Designing a minibinder against SpoVG

A phenylalanine sits on one strand of SpoVG, a putative septation protein from Exiguobacterium sibiricum, and offers its ring to a binder. Around it lies a site built from strands, loops and part of a helix, where hydrophobic side chains mingle with arginines.

The target sequence is MNVTDVKIRRVVAEGRMKALASITLDHEFVVHDLRVIEGNSGLFVAMPSKRTQEGIFRDVAHPINALMRKKVEDSVLEAYAIREENGEASELELAALEATDPS

The starting design is a minibinder of 82 residues, with the sequence MSEKRAKKLERYIRLSAAYAKEIVREMGGDDPKVAKDDRERALYKLEANAGIVLAEEGEDGELSDEEIEFIEKLFKEYWKAQ

The two are predicted to dock like this:
């Protein structure tokens, strides 16, 4: 099973949570609400989760082995790194558009 | 930090640490090196969710630096006890 697309949906600079992402598996299945989180040893990816009746968060989807976890994480972090490089350019481009678009 | 707020965080941390360690074991986490990395990941995921837990229980969802240190210290104690 392979990650065939990654979309960084939102970049957040608040606390340890840095971004929301979606992944597509084998061109056929999408998982939303993955999170890029900053740990002490670098960034990692958390799977989407819901709060249970017991009051803890359980993943609604997760890899069941280390190889699949690595595939998901490497793909999402690569997309995040590219987005961060382009994010500064996009912010400058957006600001320039706003300055020249009076509407 | 109020005693009521601390009790809510303590319960959340205790239950979350137990669950996180169970998941690490299910993923074949007998390797101590992998288990340590997975412990750190579980901690920061839990920390990221702690404000949501507090807000849903009628507390202020914004965590102070003292509360973050409390979460981290207590999680590591409960993880070791599992």
């Amino acid at each position: 099973m392979n990650v065939t697309d990654v979309k960084i949906r939102r970049v957040v600079a608040e606390g340890r949570m840095k971004a929301l992402a979606s992944i597509t598996l084998d061109h056929e299945f999408v998982v939303h609400d993955l999170r890029v989180i900053e740990g002490n040893s670098g960034l990692f990816v958390a799977m989407p989760s819901k709060r249970t009746q017991e009051g803890i968060f359980r993943d609604v989807a997760h890899p069941i082995n280390a190889l699949m976890r690595k595939k998901v994480e490497d793909s999402v972090l690569e997309a995040y790194a590219i987005r961060e490089e382009n994010g500064e350019a996009s912010e400058l481009e957006l600001a320039a558009l706003e300055a020249t678009d009076p509407s | 930090m109020s005693e009521k707020r601390a009790k809510k965080l303590e319960r959340y941390i205790r239950l979350s640490a137990a669950y996180a360690k169970e998941i690490v074991r299910e993923m074949g986490g007998d390797d101590p090196k992998v288990a340590k990395d997975d412990r750190e990941r579980a901690l920061y995921k839990l920390e990221a969710n702690a404000g949501i837990v507090l807000a849903e229980e009628g507390e202020d969802g914004e965590l102070s630096d003292e509360e973050i240190e409390f979460i981290e210290k207590l999680f590591k104690e409960y993880w070791k006890a599992q």

The binder has three helices, and the first two make most of its contacts, including those with that phenylalanine, target Phe57. All structures and binding effects described here are computed predictions, and none has been measured in an experiment. Mutations are always in the binder, and each mutant is built on and compared with the best design so far.

The first mutant is Asp38Gly/Lys45Trp/Asn49Trp, all in helix 2. Asp38 forms a salt bridge with target Arg69, Lys45 lies against target Ala46, and Asn49 hydrogen bonds to target Arg35 while touching Phe57. The modelled interaction gets much weaker, and the binder can no longer be placed reliably. Glycine may loosen the helix and the tryptophans may crowd the interface, but their effects cannot be separated.

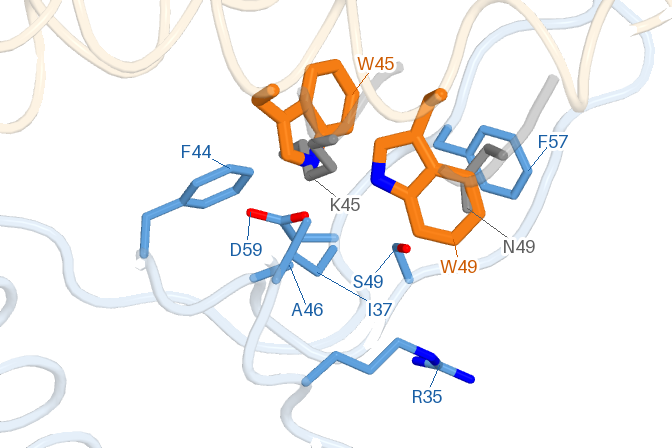
Lys45Trp and Asn49Trp, with old side chains in gray, new ones in orange, and target residues including Arg35, Ala46 and Phe57 in blue. In every panel, a dashed line is a polar contact in that particular model; some don't hold up in repeat predictions, and the text doesn't count them.

Met27Ile/Tyr44Ile changes a helix 1 methionine that only grazes target Pro63, and a helix 2 tyrosine that lies against target Arg16, Gly39 and Phe44 and hydrogen bonds to Asn40. The modelled interaction becomes much stronger, making this the best design so far. Ile27 nestles against target Ile64, Asn65 and Arg69, and its backbone hydrogen bonds to that of target Ala66. Ile44 keeps the tyrosine's neighbours except target Asn40, which now bonds to binder Glu40. Binder Tyr19 gains a hydrogen bond to the backbone of target Asp59, although the salt bridges to target Arg16 are lost. Helix 1 seems better seated, but either mutation could be responsible.

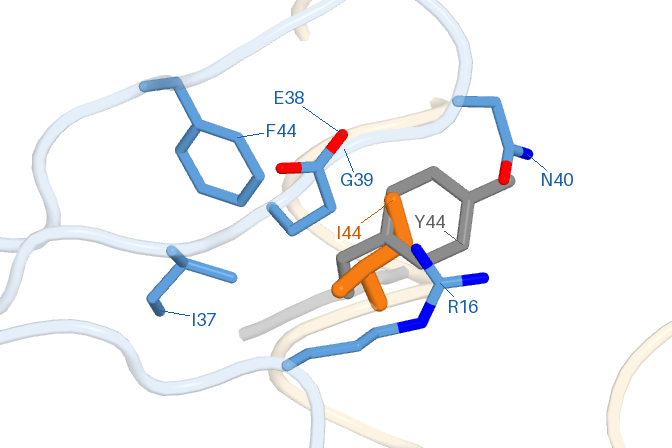
Tyr44Ile beside target Arg16, Gly39, Asn40 and Phe44.

Arg41Trp/Glu56Trp replaces charged residues in helix 2. Arg41 rests on target Phe44 and pairs with target Glu73, while Glu56 pairs with target Arg51. The result is a much weaker modelled interaction, with no dependable binding arrangement. Tryptophan cannot form either salt bridge, and its bulk may add to the cost.

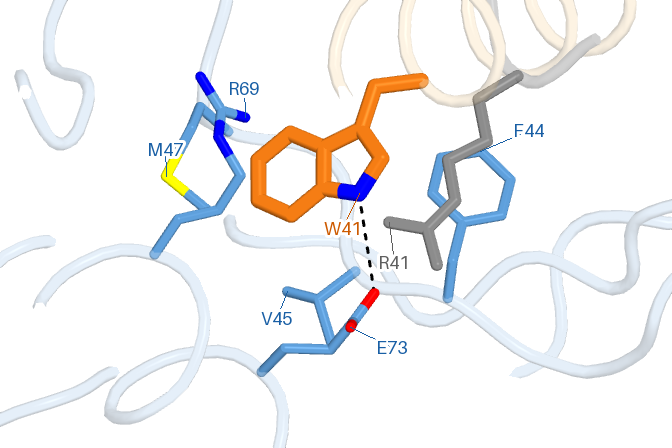
Arg41Trp with target Phe44, Arg69 and Glu73.

Arg41Val/Glu57Trp changes the same arginine along with Glu57, another partner of target Arg51. Again the modelled interaction weakens sharply, and the binder's position is uncertain. The shared loss suggests that Arg41 matters, since it can both pack with its long stem and pair through its charged tip. However, both mutants also remove a glutamate facing target Arg51.

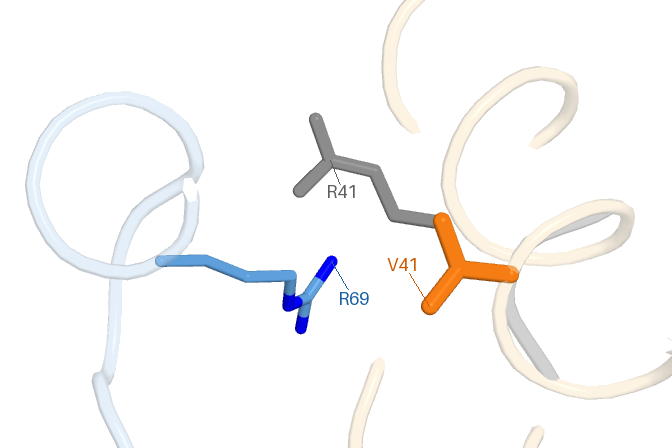
Arg41Val near target Arg69, with the old binder laid onto the new pose.

In Val24Ala/Asp38Glu, the helix 1 valine has no lasting contact with the target, and the aspartate pairs with target Arg69. The modelled interaction gets stronger, and both mutations are carried forward. Glu38 keeps the salt bridge and Ala24 stays off the target. Binder Glu26 takes over from Ile27 against target Ile64, and binder Ile52 eases away from target Phe57. Glutamate reaches farther than aspartate, and both new residues favor helices more than the old ones, which may explain a gain that the contacts alone do not.

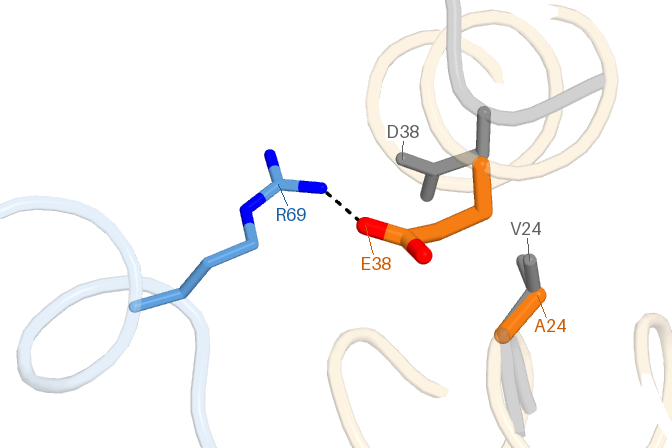
Asp38Glu and Val24Ala, shown with target Arg69.

Tyr12Phe/Val53His alters a helix 1 residue touching target Ile56 and a helix 2 residue touching target Arg51 and Phe57. This pair weakens the modelled interaction. Phe12 spreads across target Gly55, Ile56 and Phe57, and His53 hydrogen bonds to target Arg51, but binder Glu56 loses its salt bridge to that arginine. The new hydrogen bond may be a poor trade for a charge pair.

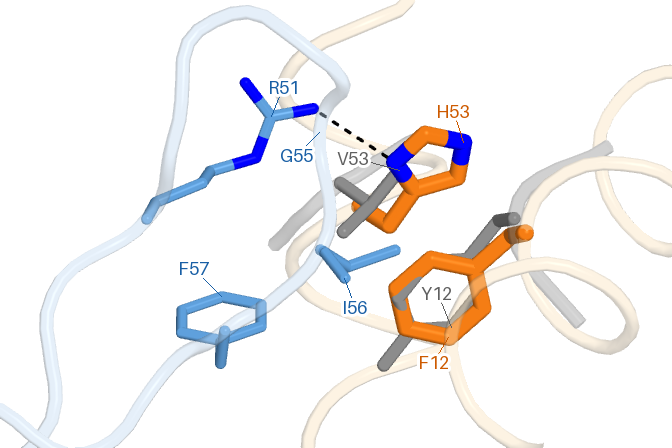
Tyr12Phe and Val53His among target Arg51, Gly55, Ile56 and Phe57.

Ala18Glu/Ile44Val combines a helix 1 position off the interface with the isoleucine resting on target Gly39 and Phe44. The modelled interaction is essentially unchanged, so neither mutation is kept. Glu18 finds no partner, while Val44 touches the same target residues as isoleucine, plus Arg16. A slightly smaller branched side chain appears to serve about as well here.

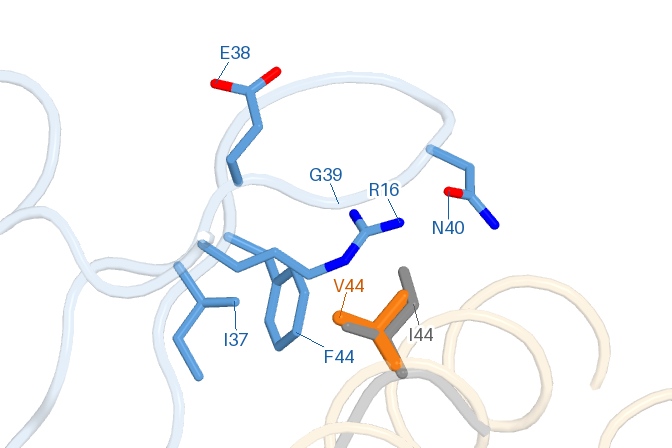
Ile44Val beside target Arg16, Gly39 and Phe44.

Glu56Tyr/Leu74Lys/Lys76Tyr replaces a glutamate that both leans on and pairs with target Arg51, along with helix 3 residues that have no steady contact. A slightly weaker modelled interaction follows. Tyr56 still lies against the arginine but offers no charge, and binder Val53 and Glu57 lose their packing and salt bridge with it, respectively. An aromatic ring can stack on arginine, but that may only partly make up for these losses.

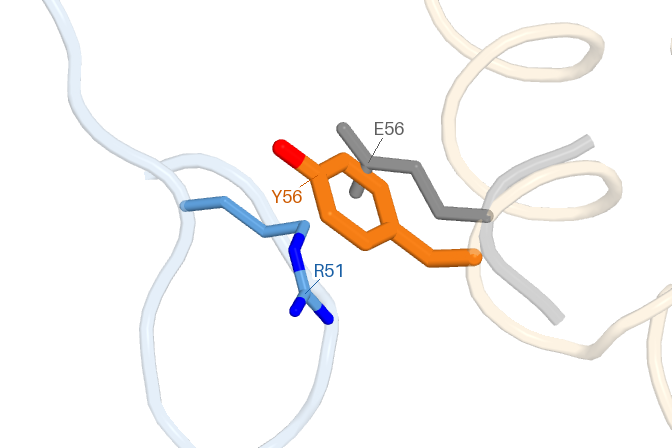
Glu56Tyr next to target Arg51.

Glu56Tyr/Ile68Leu makes the same change opposite target Arg51, now with a different noncontacting residue of helix 3. The modelled interaction again gets a little weaker. Leu68 stays clear of the target, Tyr56 rests on the arginine, and the same contacts from binder Val53 and Glu57 disappear. The repetition points toward the shared tyrosine as the cause.

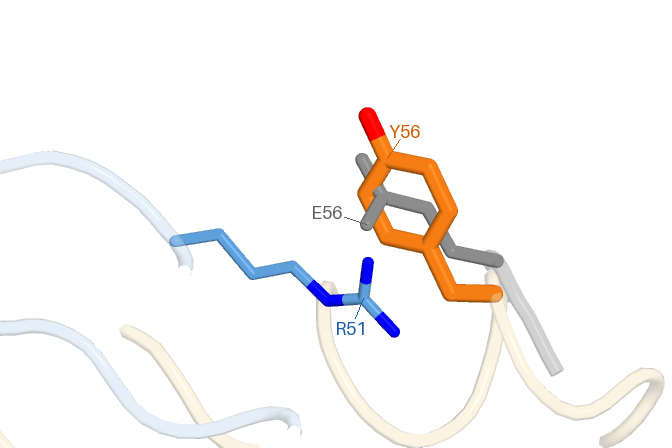
Glu56Tyr and the side chain of target Arg51.

Ile23Leu/Ala24Val/Ile27Met returns positions 24 and 27 to their starting residues and alters a helix 1 neighbour. Ile23 touches target His62, Ala24 has no partner, and Ile27 meets target Asn65, Ala66 and Arg69. Here the modelled interaction gets weaker. Leu23 still reaches the histidine, and Met27 lies against target Ile64, Asn65 and Arg69, but the backbone hydrogen bond to target Ala66 is gone. Compact isoleucine may hold the backbones together better than flexible methionine, though the other mutations could contribute.

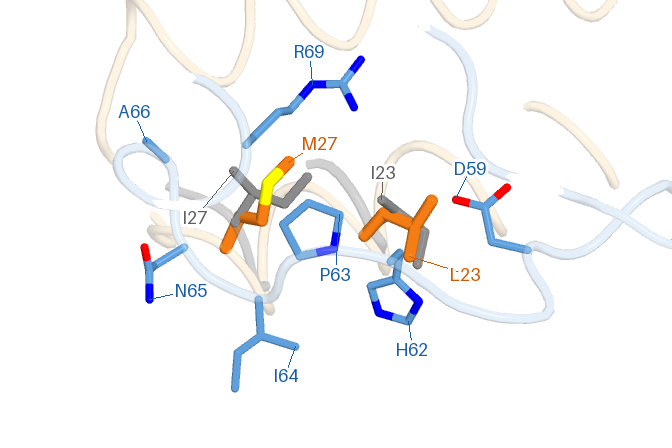
Ile27Met and Ile23Leu along target His62, Ile64, Asn65, Ala66 and Arg69.

Glu56Tyr/Lys80Asp changes the glutamate paired with target Arg51 and a helix 3 lysine that has no target partner. The modelled interaction comes out weaker. Tyr56 touches the arginine without a salt bridge, and binder Val53 loses contact with it. The missing charge pair is again a likely cause. Asp80 makes no steady contact, so the interface does not explain why the drop is larger this time.

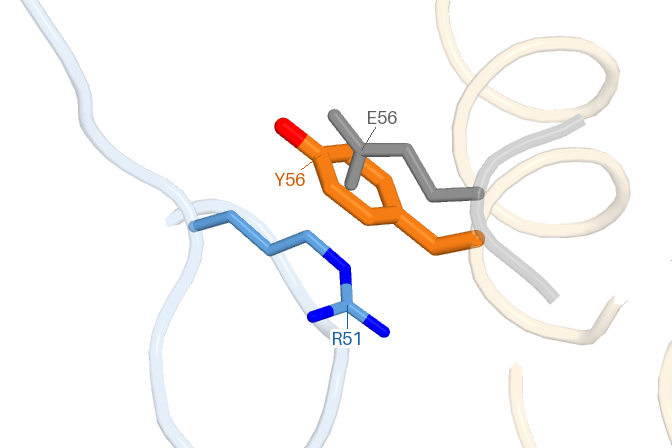
Glu56Tyr facing target Arg51.

Ser16Leu/Glu26Val lies in helix 1, where Ser16 brushes target Ile56, and Glu26 hydrogen bonds to target His62 and touches Ile64. The modelled interaction gets far weaker. Leu16 only skims target Ile56 and Phe57, while Val26 keeps the isoleucine contact but cannot bond to the histidine. Losing that bond, and placing valine in a helix, may account for the fall, although the larger residue at 16 could share the blame.

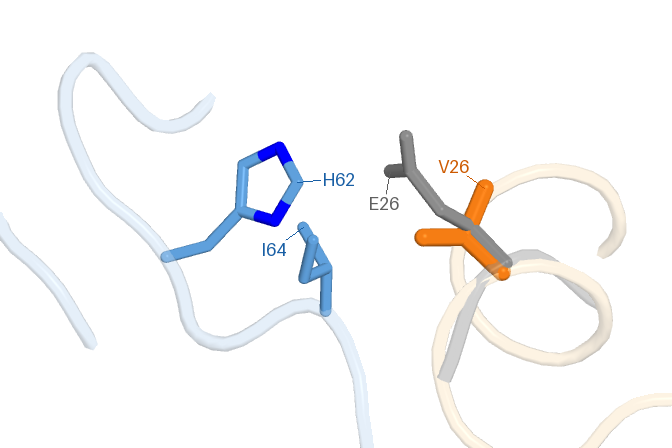
Glu26Val with target His62 and Ile64.

Tyr12Met/Asn49Trp replaces residues that rest on target Ile56 and Phe57, respectively. It leaves the modelled interaction much weaker. The binder shifts, Met12 has no lasting contact, and Trp49 lies against target Ile37 instead. Binder Ile23 leaves target His62, and the backbone bond between binder Ile27 and target Ala66 breaks. Both mutants containing Trp49 disturb the binder's placement, which suggests too little room for so large a ring.

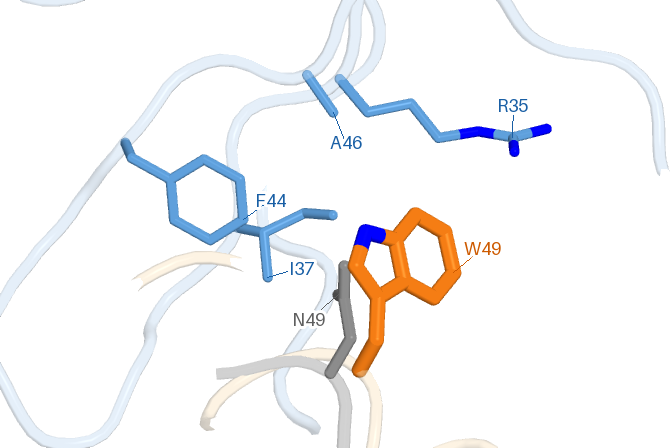
Asn49Trp near target Arg35, Ile37, Phe44 and Ala46, with the old binder laid onto the new pose.

Lys45Phe/Ile52Leu sits in helix 2, where the lysine lies along target Phe44 and Ala46 and the isoleucine just reaches target Phe57. The modelled interaction holds about level, and the best design so far stays in place. Phe45 meets target Arg35 and Phe57 instead, while Leu52 remains a glancing contact. One patch of packing seems to have been exchanged for another of similar worth.

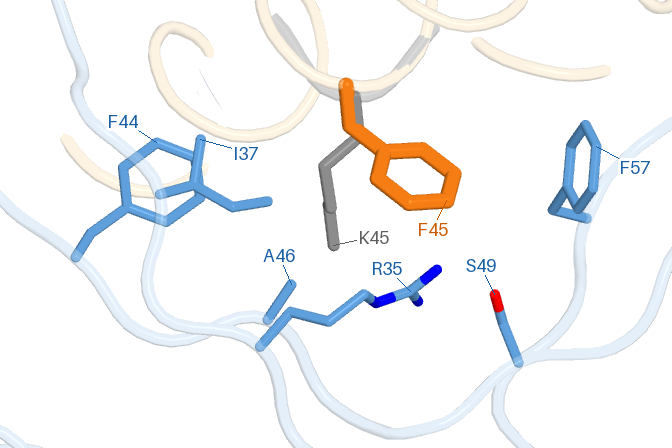
Lys45Phe among target Arg35, Phe44, Ala46 and Phe57.

Tyr12Val/Ile27Trp changes the tyrosine on target Ile56 and the isoleucine against target Asn65, Ala66 and Arg69. The modelled interaction weakens greatly. Trp27 keeps the backbone bond to target Ala66 and adds a hydrogen bond to the backbone of target Pro63. Val12, however, hardly reaches the target, and binder Arg11 loses its bond to the backbone of target Glu54. Valine may be too short, or tryptophan may displace helix 1 despite its new contacts.

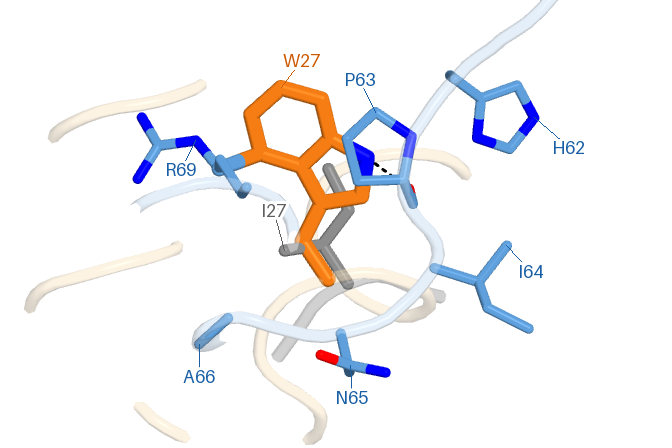
Ile27Trp beside target Pro63, Ile64, Ala66 and Arg69.

Lys7Arg/Lys8Leu/Ala48Leu alters lysines early in helix 1 and an alanine in helix 2, none of them in steady contact with the target. The modelled interaction grows stronger, and this becomes the best design so far. Arg7 and Leu8 stay off the target, but Leu48 now reaches target Arg16 and Ile37, while binder Val53 slips from target Phe57. Leucine probably covers nonpolar surface that alanine was too small to reach, though the helix 1 mutations may help indirectly.

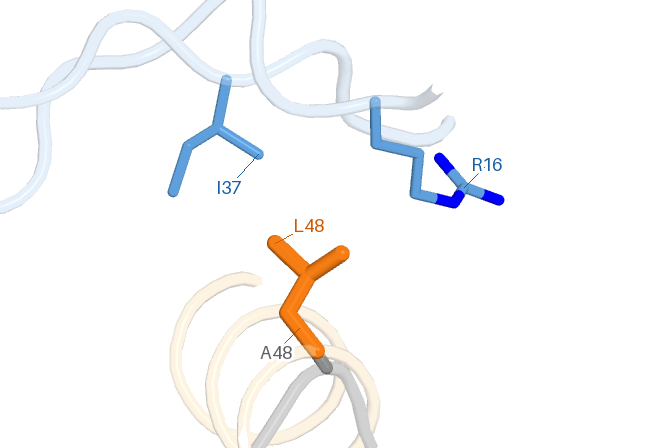
Ala48Leu with target Arg16 and Ile37.

Glu56Tyr/Lys73Arg/Leu74Lys changes the glutamate that still pairs with target Arg51, plus helix 3 residues outside the interface. The modelled interaction gets weaker. Arg73 and Lys74 find no target partner, and Tyr56 merely rests on the arginine, which also loses its packing with binder Val53 and its salt bridge with binder Glu57. Tyrosine again appears to unsettle the whole group around that charge.

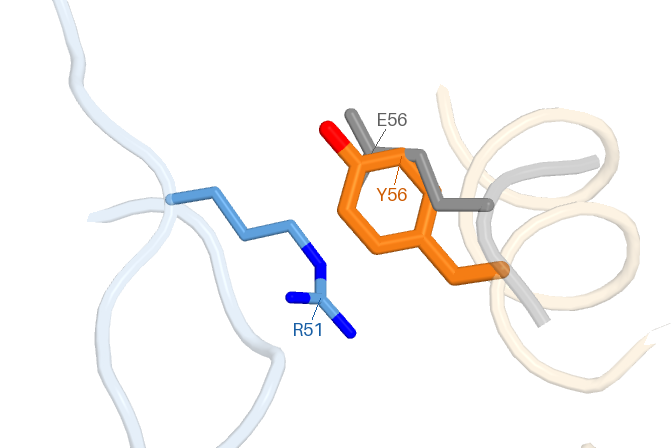
Glu56Tyr alongside target Arg51.

The best design overall carries Lys7Arg/Lys8Leu/Val24Ala/Met27Ile/Asp38Glu/Tyr44Ile/Ala48Leu. Its modelled interaction is much stronger than that of the starting design, and its interface is predicted with confidence.

Its sequence is MSEKRARLLERYIRLSAAYAKEIAREIGGDDPKVAKDERERALIKLELNAGIVLAEEGEDGELSDEEIEFIEKLFKEYWKAQ

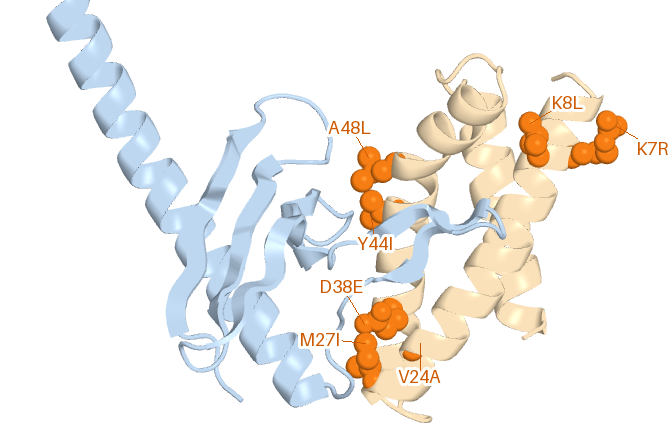
The whole final complex, with the target in pale blue, the binder in pale orange, and side chains that differ from the start as orange spheres.

Against this target, the predictions favor medium-sized aliphatic side chains for packing. Binder Ile27 sits against target Asn65, Ala66 and Arg69, close enough for a backbone hydrogen bond. Isoleucine or valine at binder position 44 covers target Gly39 and Phe44, and binder Leu48 reaches target Arg16 and Ile37. Binder Tyr12 and Tyr19 rest on target Ile56, while binder position 45 seems to accept either lysine or phenylalanine.

The predictions also favor matching the target's polar groups: binder Glu38 with target Arg69, binder Arg41 with target Glu73, binder Glu26 with target His62, and binder Glu56 and Glu57 with target Arg51, flanked by a small hydrophobic residue at binder position 53. Because the mutations came in groups, each single preference is an inference. With that caution, the predictions argue against tryptophan at binder positions 27, 41 and 49, against shrinking binder Tyr12, and most consistently against trading a salt bridge to target Arg51 for an aromatic ring.